# A nanobody interface on a glutaredoxin domain from Dasania marina

The target is a glutaredoxin domain-containing protein from Dasania marina, or possibly one domain of it: MTRPFKNLTPGNKMTEISIYGRADCPFCVKAVTLSKAKGYDYTFFNIIENNLTMDDLKKIIGRDVSTVPQIYKDKDYIGGYSEFEKTEIDSNS

The starting binder is a nanobody of 115 residues: EVQLVESGGGLVQTGDSLRLSCAASGSSGGFAFMAWFRQAPGKQRELVARVILDGSTAYADFAKVRFTISRDTAKQTVYLQMSSLRPEDTAVYYCAVLIVPPQYWGQGTQVTVSS

Computed backbone of the complex, before any changes:
Amino acid sequence: MTRPFKNLTPGNKMTEISIYGRADCPFCVKAVTLSKAKGYDYTFFNIIENNLTMDDLKKIIGRDVSTVPQIYKDKDYIGGYSEFEKTEIDSNS
Amino acid sequence: EVQLVESGGGLVQTGDSLRLSCAASGSSGGFAFMAWFRQAPGKQRELVARVILDGSTAYADFAKVRFTISRDTAKQTVYLQMSSLRPEDTAVYYCAVLIVPPQYWGQGTQVTVSS
Repeated sequence: MTRPFKNLTPGNKMTEISIYGRADCPFCVKAVTLSKAKGYDYTFFNIIENNLTMDDLKKIIGRDVSTVPQIYKDKDYIGGYSEFEKTEIDSNS
Repeated sequence: EVQLVESGGGLVQTGDSLRLSCAASGSSGGFAFMAWFRQAPGKQRELVARVILDGSTAYADFAKVRFTISRDTAKQTVYLQMSSLRPEDTAVYYCAVLIVPPQYWGQGTQVTVSS
């Protein structure tokens, strides 16, 4: 299982899609699979590798969330997999 | 855009101490997560320590006794105080920050510990 890490030095840049979750989470896997299928430029942030609990993730996100994945387009919060699945990304940029 | 400048690395001897610094810029709201990772030649990058916005810290097992992470919020700077250094601590040390999203990484600073 890989954590896609993008080092865009100098001046690090975020990928279009950011997915926060766990590698063993089925909906996290689905989010990554959807991103690959759609050709999105995405990054997966592994909360276990960063030693974060769900409570830590709530604090970081600033939202009362209880599940993974948590997904962003650029700086805009999308939500979980259900919301991501329904979101139109590439046509509105 | 976020920019990170690591400093404090260098060549030291077994038992020495070093303090790494990482100055972060490009966010007026601060950083929700600041961390140090390291990568030794031929090994995967590993978390050393992290601090989140409420001040709570966590450490990798190898770092719990010998290393201390801290931050200066006014300077948006994170530090790693490393004590009792050993040759196995030889690595490039990277700082990383998160503003949600995403995680941003510095260029790395080399720490070499001779016997």

Residues are numbered sequentially along each chain, without an antibody numbering scheme. All structures and binding effects described here are computed, not measured.

The site spans a largely helical stretch of the target, from Asn50 to Ile60, and strands bearing Ser18, Tyr20, Phe45 and Tyr72. Beside these lie loops containing Asn12, Met14, Asp74 and Lys75. The binder's CDR1 and CDR2 loops face the helical stretch, while CDR3 lies across the strands. Each trial alters the current lead, the best design so far, and is compared with it.

## CDR2 and the helical face

The first trial, Y59S, replaces a CDR2 tyrosine that only grazes the target's Asn51. The variant is predicted to bind about as well as the starting design, which remains the lead. Serine makes the same marginal contact, so the aromatic ring probably contributes little to the interface.

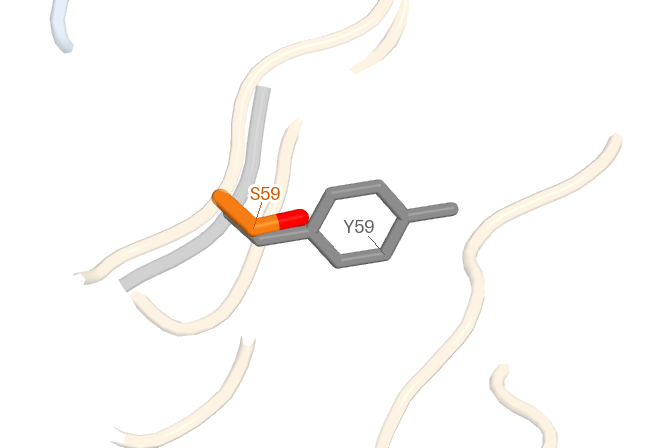
Y59S is shown with the old side chain in gray and the new in orange; target residues, blue in these close-ups, are too distant to appear here. Each close-up shows one of several predicted models, with close polar atoms joined by dashes; the description keeps to bonds found in a majority of the models.

The second trial pairs L53I with I99L. The binder's Leu53 brushes the target's Lys59, and its Ile99, in CDR3, has no steady contact. With these changes, the current lead is predicted to be outperformed, and both are carried forward. Ile53 now rests against Lys59, while Leu99 remains uninvolved. The branched side chain may fit the hydrocarbon part of the lysine better, although neither change is tested alone.

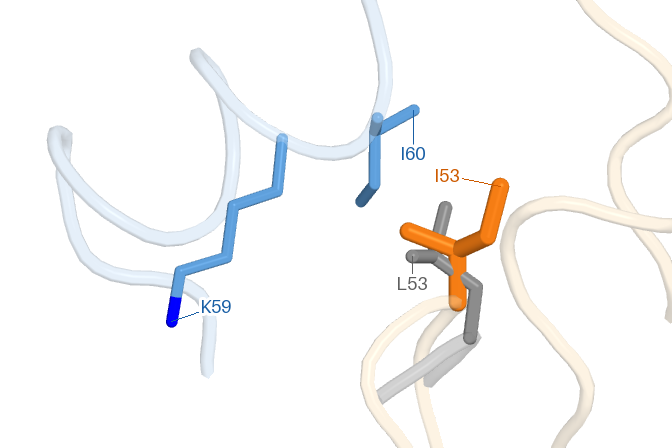
L53I is shown beside the target's Lys59 and Ile60.

The third trial is R50I. The binder's Arg50 forms a salt bridge with the target's Asp56, hydrogen-bonds to the backbone of Asn51 and lies against Leu52. Modelled binding moves sharply downward, and the variant cannot be placed reliably on the target. Isoleucine offers neither a charge nor a side-chain hydrogen-bond donor, which probably explains the loss.

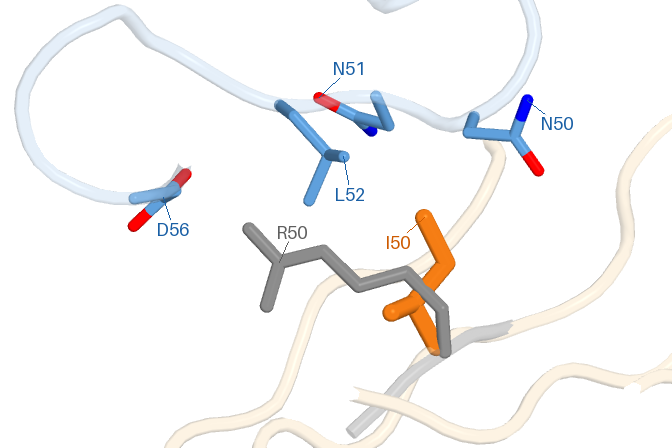
R50I, laid onto the earlier design's pose, is shown with the target's Asn50, Asn51, Leu52 and Asp56.

The fourth trial combines S56F, L98V and P101D. The binder's Ser56 scarcely reaches the target's Asp56. In CDR3, Leu98 sits against the target's Tyr20 and Phe45, and Pro101 against its Ser18, Tyr72 and Asp74. Together the changes greatly weaken the predicted association and leave no dependable pose. An aspartate near the target's Asp74 could be repelled, and valine has less reach than leucine, but the effects cannot be separated.

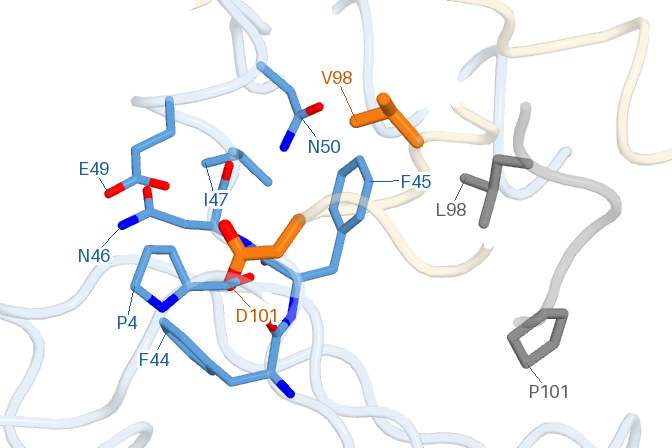
P101D and L98V, laid onto the earlier design's pose, are shown with target residues including Phe44, Phe45, Glu49 and Asn50.

The fifth trial, R50K, returns to the arginine that links the target's Asn51 backbone and Asp56. This variant is expected to bind far worse than the current lead, and its placement is uncertain. Since lysine keeps the positive charge, charge alone appears insufficient. Arginine's longer reach and flat guanidinium group may be what let it serve both partners at once.

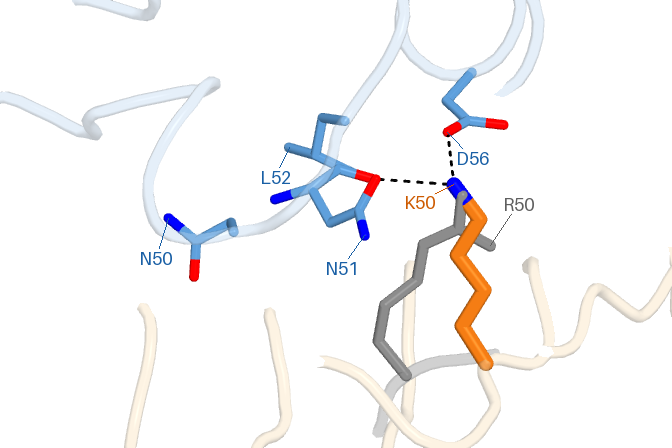
R50K is shown with the target's Asn50, Asn51, Leu52 and Asp56.

The sixth trial joins S56R, at the fringe of the target's Asp56, with L98V, against its Tyr20 and Phe45. The current lead is predicted to remain much the better binder, and no convincing complex emerges. L98V is shared with the fourth trial, suggesting that valine is too short for the aromatic patch. Both variants also enlarge the binder's Ser56, however, so crowding there is equally plausible.

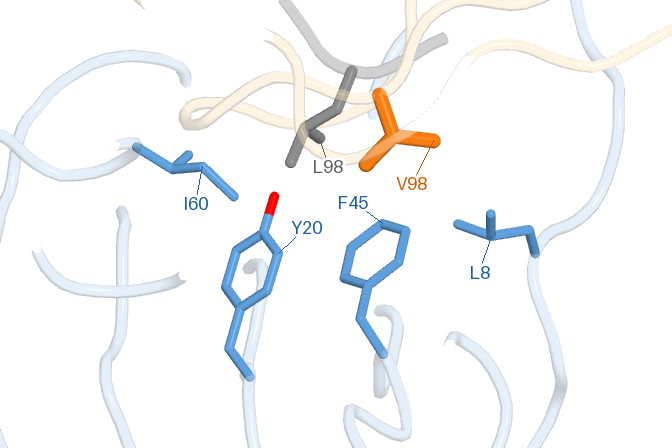
L98V is shown with the target's Leu8, Tyr20, Phe45 and Ile60.

The seventh trial makes I52E and I53Y. The binder's Ile52 contacts the target's Asp56 and Ile60, and its Ile53 contacts Lys59. Computed binding falls steeply, with no trustworthy pose. Glutamate would bring a negative charge between an acid and a hydrophobic side chain, a likely penalty, though the bulkier tyrosine may contribute.

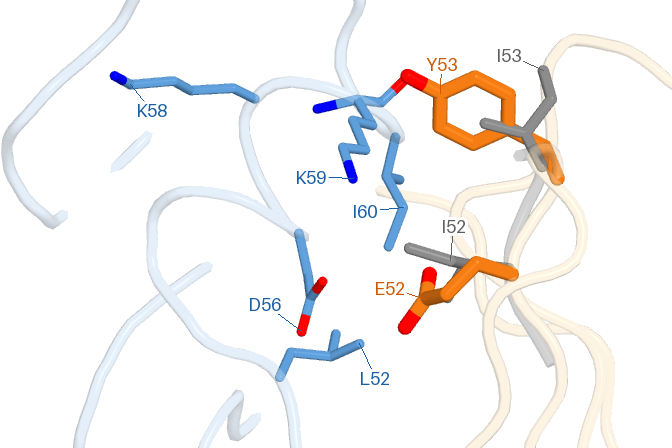
I52E and I53Y, laid onto the earlier design's pose, are shown with target residues including Asp56, Lys59 and Ile60.

The eighth trial combines A32W and F33D in CDR1 with S56R. The binder's Ala32 touches the target's Ile60, its Phe33 covers Asn50, Leu52 and Ile60, and its Ser56 grazes Asp56. The predicted association becomes much weaker, and the binding arrangement is unresolved. Tryptophan may not fit where alanine sits, and aspartate is a poor partner for aliphatic side chains, but no single cause is isolated.

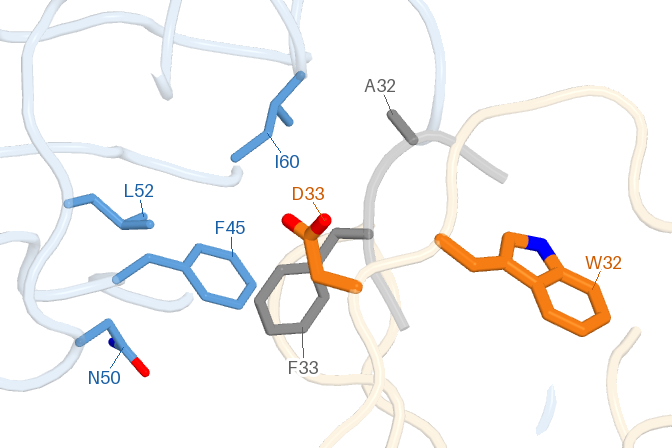
F33D and A32W are shown with the target's Phe45, Asn50, Leu52 and Ile60.

The ninth trial, I52V, removes one carbon from the side chain touching the target's Asp56 and Ile60. The variant is predicted to bind far worse, and it has no reliable position on the target. So large a response to so small a change suggests a close fit that needs isoleucine's full length.

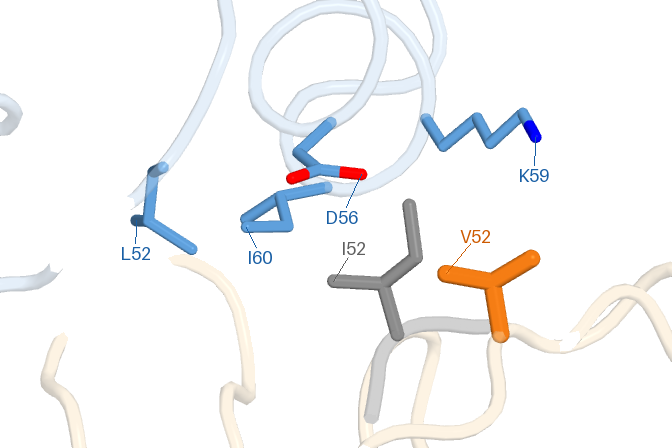
I52V is shown with the target's Leu52, Asp56, Lys59 and Ile60.

## CDR3 and the strands

The tenth trial makes P102A, Q103K and Y104S. The binder's Pro102 lightly touches the target's Ser18, its Gln103 lies against Phe45 and hydrogen-bonds to Asn50, and its Tyr104 has no lasting contact. In the model, the current lead is surpassed by a wide margin, and all three changes are kept.

Lys103 preserves the glutamine's contacts, Ala102 grazes the target's Tyr20, and Ser104 stays clear. The binder's unchanged Pro101 gains a backbone hydrogen bond to Tyr20 and a contact with Lys75, while its framework Leu47 loses touch with Asn51. Removing a proline may let the loop settle more closely, but the credit belongs to the set.

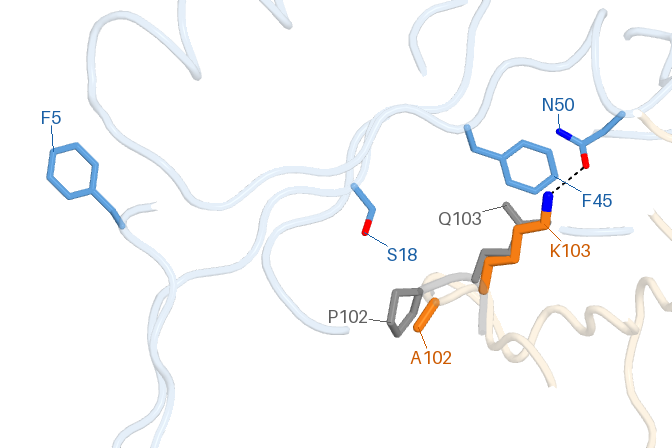
Q103K and P102A are shown with the target's Phe5, Ser18, Phe45 and Asn50.

The eleventh trial couples I52V, against the target's Asp56 and Ile60, with L98S, against its Tyr20 and Phe45. Predicted binding drops far below that of the current lead, and no credible pose is found. Serine would remove most of the hydrophobic surface at binder position 98, but I52V has a similar effect by itself, so the cost of L98S is unknown.

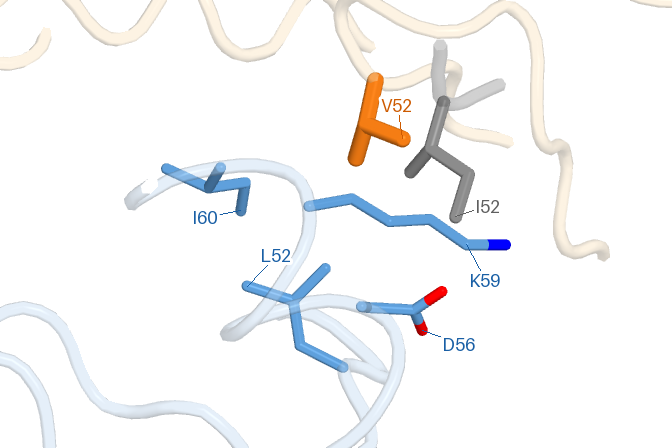
I52V is shown among the target's Leu52, Asp56, Lys59 and Ile60.

The twelfth trial makes L98M and V100T. The binder's Leu98 meets the target's Tyr20 and Phe45, and its Val100 nestles among Ile60, Ile61 and Tyr72. The pair weakens the modelled association and is not retained.

Met98 keeps both aromatic contacts and also reaches the target's Ile60. Thr100 hydrogen-bonds to the Ile60 backbone while still touching Ile61 and Tyr72, and the binder's Pro101 picks up Asp74. These additions do not explain the decline. Burying a hydroxyl among nonpolar groups, or ordering a flexible methionine, may cost more than they return.

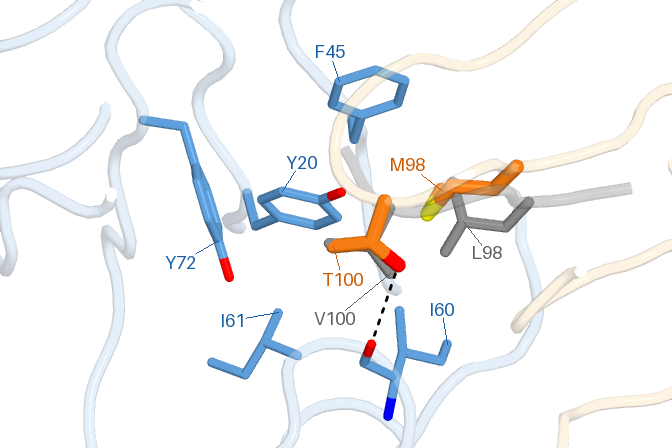
V100T and L98M are shown with the target's Tyr20, Phe45, Ile60, Ile61 and Tyr72.

The thirteenth trial, A102Y, replaces an alanine in faint contact with the target's Tyr20. The variant is predicted to bind better and becomes the current lead. Tyr102 reaches the target's Met14, Asp74 and Lys75, where a ring with a polar tip plausibly suits the mixed surface. In the binder's framework, Leu47 regains Asn51 and Trp105 forms a backbone hydrogen bond to Asn12, although CDR1's Phe33 loses a contact with Phe45.

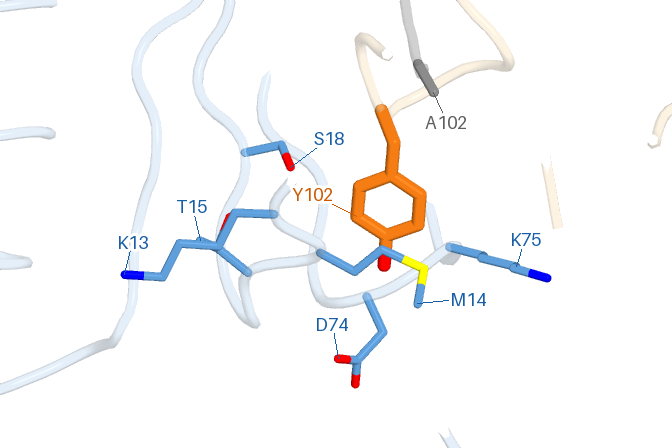
A102Y is shown with target residues including Met14, Asp74 and Lys75.

## Across the three binding loops

The fourteenth trial pairs F33Q with I53Y. The binder's Phe33 covers the target's Asn50, Leu52 and Ile60, and its Ile53 leans on Lys59. The current lead is expected to stay far ahead of this variant.

The pose shifts, and Gln33 only skims the target's Phe45, Asn50 and Leu52. Tyr53 keeps the Lys59 contact and adds a hydrogen bond to that residue's backbone. The binder's Tyr102 exchanges Met14 for Glu16, and its Trp105 loses the bond to Asn12. Loss of the phenyl ring is a likely cause, though the tyrosine could also displace the binder.

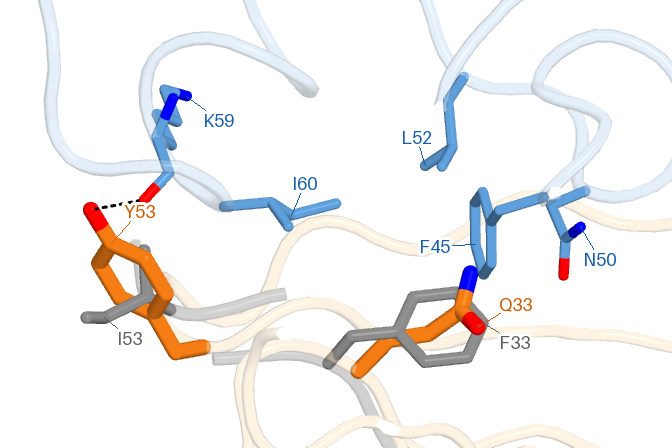
F33Q and I53Y are shown with the target's Phe45, Asn50, Leu52, Lys59 and Ile60.

The fifteenth trial combines F33Q, Y59Q and V100A. Besides the phenylalanine over the target's Asn50, Leu52 and Ile60, it replaces the tyrosine grazing Asn51 and the valine against Ile60 and Tyr72. Modelled binding declines steeply, leaving the pose in doubt. Since binder position 59 tolerates serine, the likelier cause is the loss of hydrophobic cover around the target's Ile60.

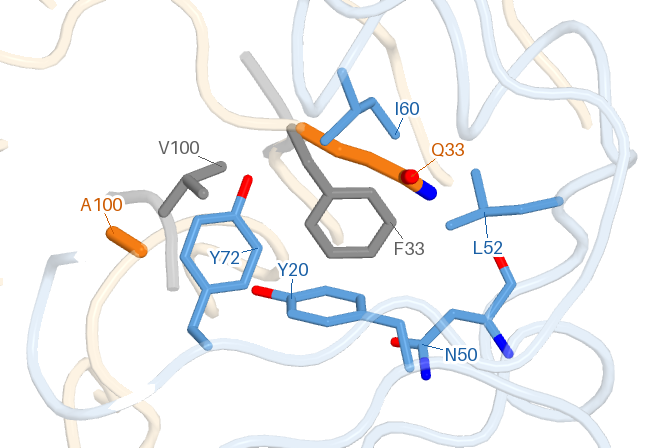
V100A and F33Q, laid onto the earlier design's pose, are shown with target residues including Leu52, Ile60 and Tyr72.

The sixteenth trial, S104D, alters a serine that now just reaches the target's Asn12. It weakens the predicted association, so serine stays. Aspartate makes the same slight contact, and the contacts therefore offer no explanation. The added negative charge may be unfavorable here.

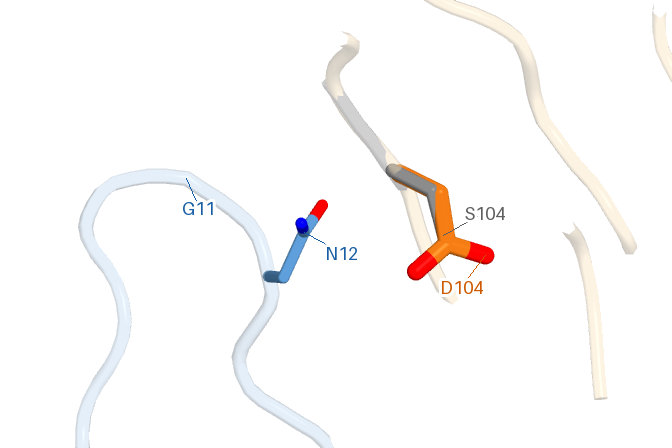
S104D is shown near the target's Gly11 and Asn12.

The seventeenth trial is P101A. The binder's Pro101 fits against the target's Ser18, Tyr20, Tyr72 and Lys75, and its backbone hydrogen-bonds to Tyr20. The variant is predicted to bind far worse and adopts no well-supported pose. Alanine could in principle make the same backbone bond, so proline probably matters for its ring, which both supplies contact surface and constrains the loop.

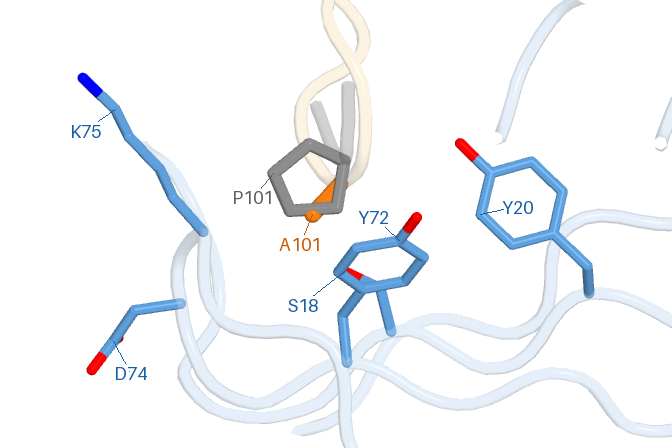
P101A is shown with the target's Ser18, Tyr20, Tyr72, Asp74 and Lys75.

The eighteenth trial makes F33M and R50W. The binder's Phe33 lies over the target's Asn50, Leu52 and Ile60, while its Arg50 engages Asn51, Leu52 and Asp56. The current lead is predicted to remain the better binder by far.

Met33 only brushes the target's Phe45, Asn50 and Ile60. Trp50 touches Leu52 and Asp56 and hydrogen-bonds to the Asn50 backbone, but has no salt bridge. The binder's Ile52 moves from Asp56 to Lys59, which its Ile53 no longer contacts. Losing the arginine probably contributes, as with isoleucine and lysine, and the looser methionine may add to the cost.

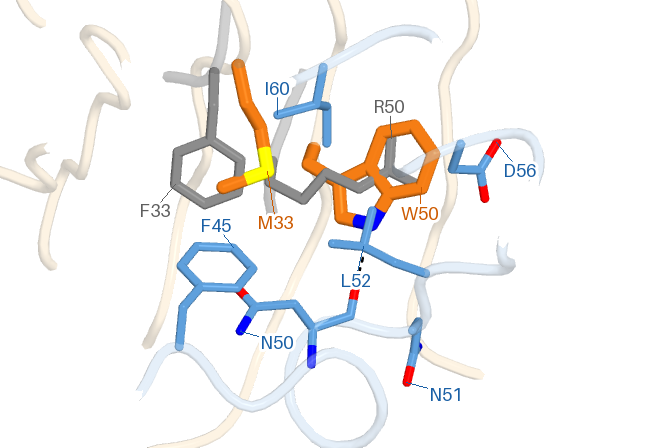
F33M and R50W are shown with target residues including Asn50, Leu52, Asp56 and Ile60.

## The assembled interface

The best design, from the thirteenth trial, differs from the start by L53I, I99L, P102Y, Q103K and Y104S. It is predicted to bind far better than the start, with a confidently modelled interface.

Its sequence is: EVQLVESGGGLVQTGDSLRLSCAASGSSGGFAFMAWFRQAPGKQRELVARVIIDGSTAYADFAKVRFTISRDTAKQTVYLQMSSLRPEDTAVYYCAVLLVPYKSWGQGTQVTVSS

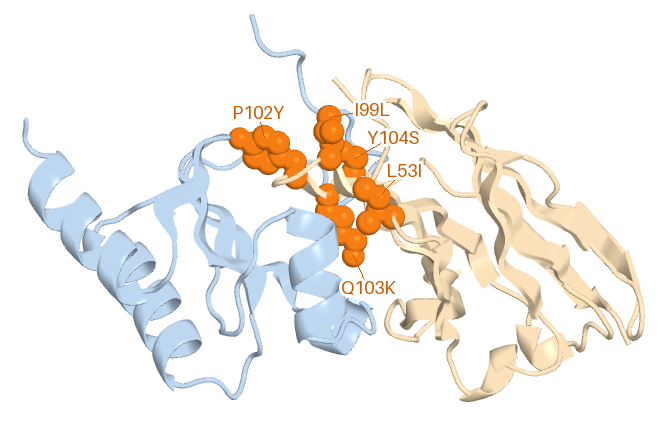
The final complex is shown with the target in pale blue, the binder in pale orange and the side chains that differ from the start as orange spheres.

On the helical face, the predictions favor arginine at binder position 50, bridging the target's Asp56 and Asn51 backbone, and isoleucine at 52, against Asp56 and Ile60. Even the conservative substitutes lysine and valine, respectively, are strongly disfavored. The favored design also covers the target's Leu52 and Ile60 with Phe33, keeps a small Ala32 beside it, and meets Lys59 with Ile53 and a salt bridge from Asp54. The evidence for binder positions 32, 33 and 53 comes only from combined changes, and Asp54 is never varied.

Over the strands, the predictions favor proline at binder position 101 against the target's Tyr20 and Tyr72, and tyrosine over alanine at 102, reaching Met14, Asp74 and Lys75. With less certainty, they favor aliphatic Leu98 and Val100 in the binder, and Lys103 spanning the target's Phe45 and Asn50. Binder position 59 appears tolerant, whereas aspartate at 104 is best avoided. More generally, the predictions discourage shortening the closely fitted hydrophobic side chains or making them polar, even where the replacement offers a new hydrogen bond.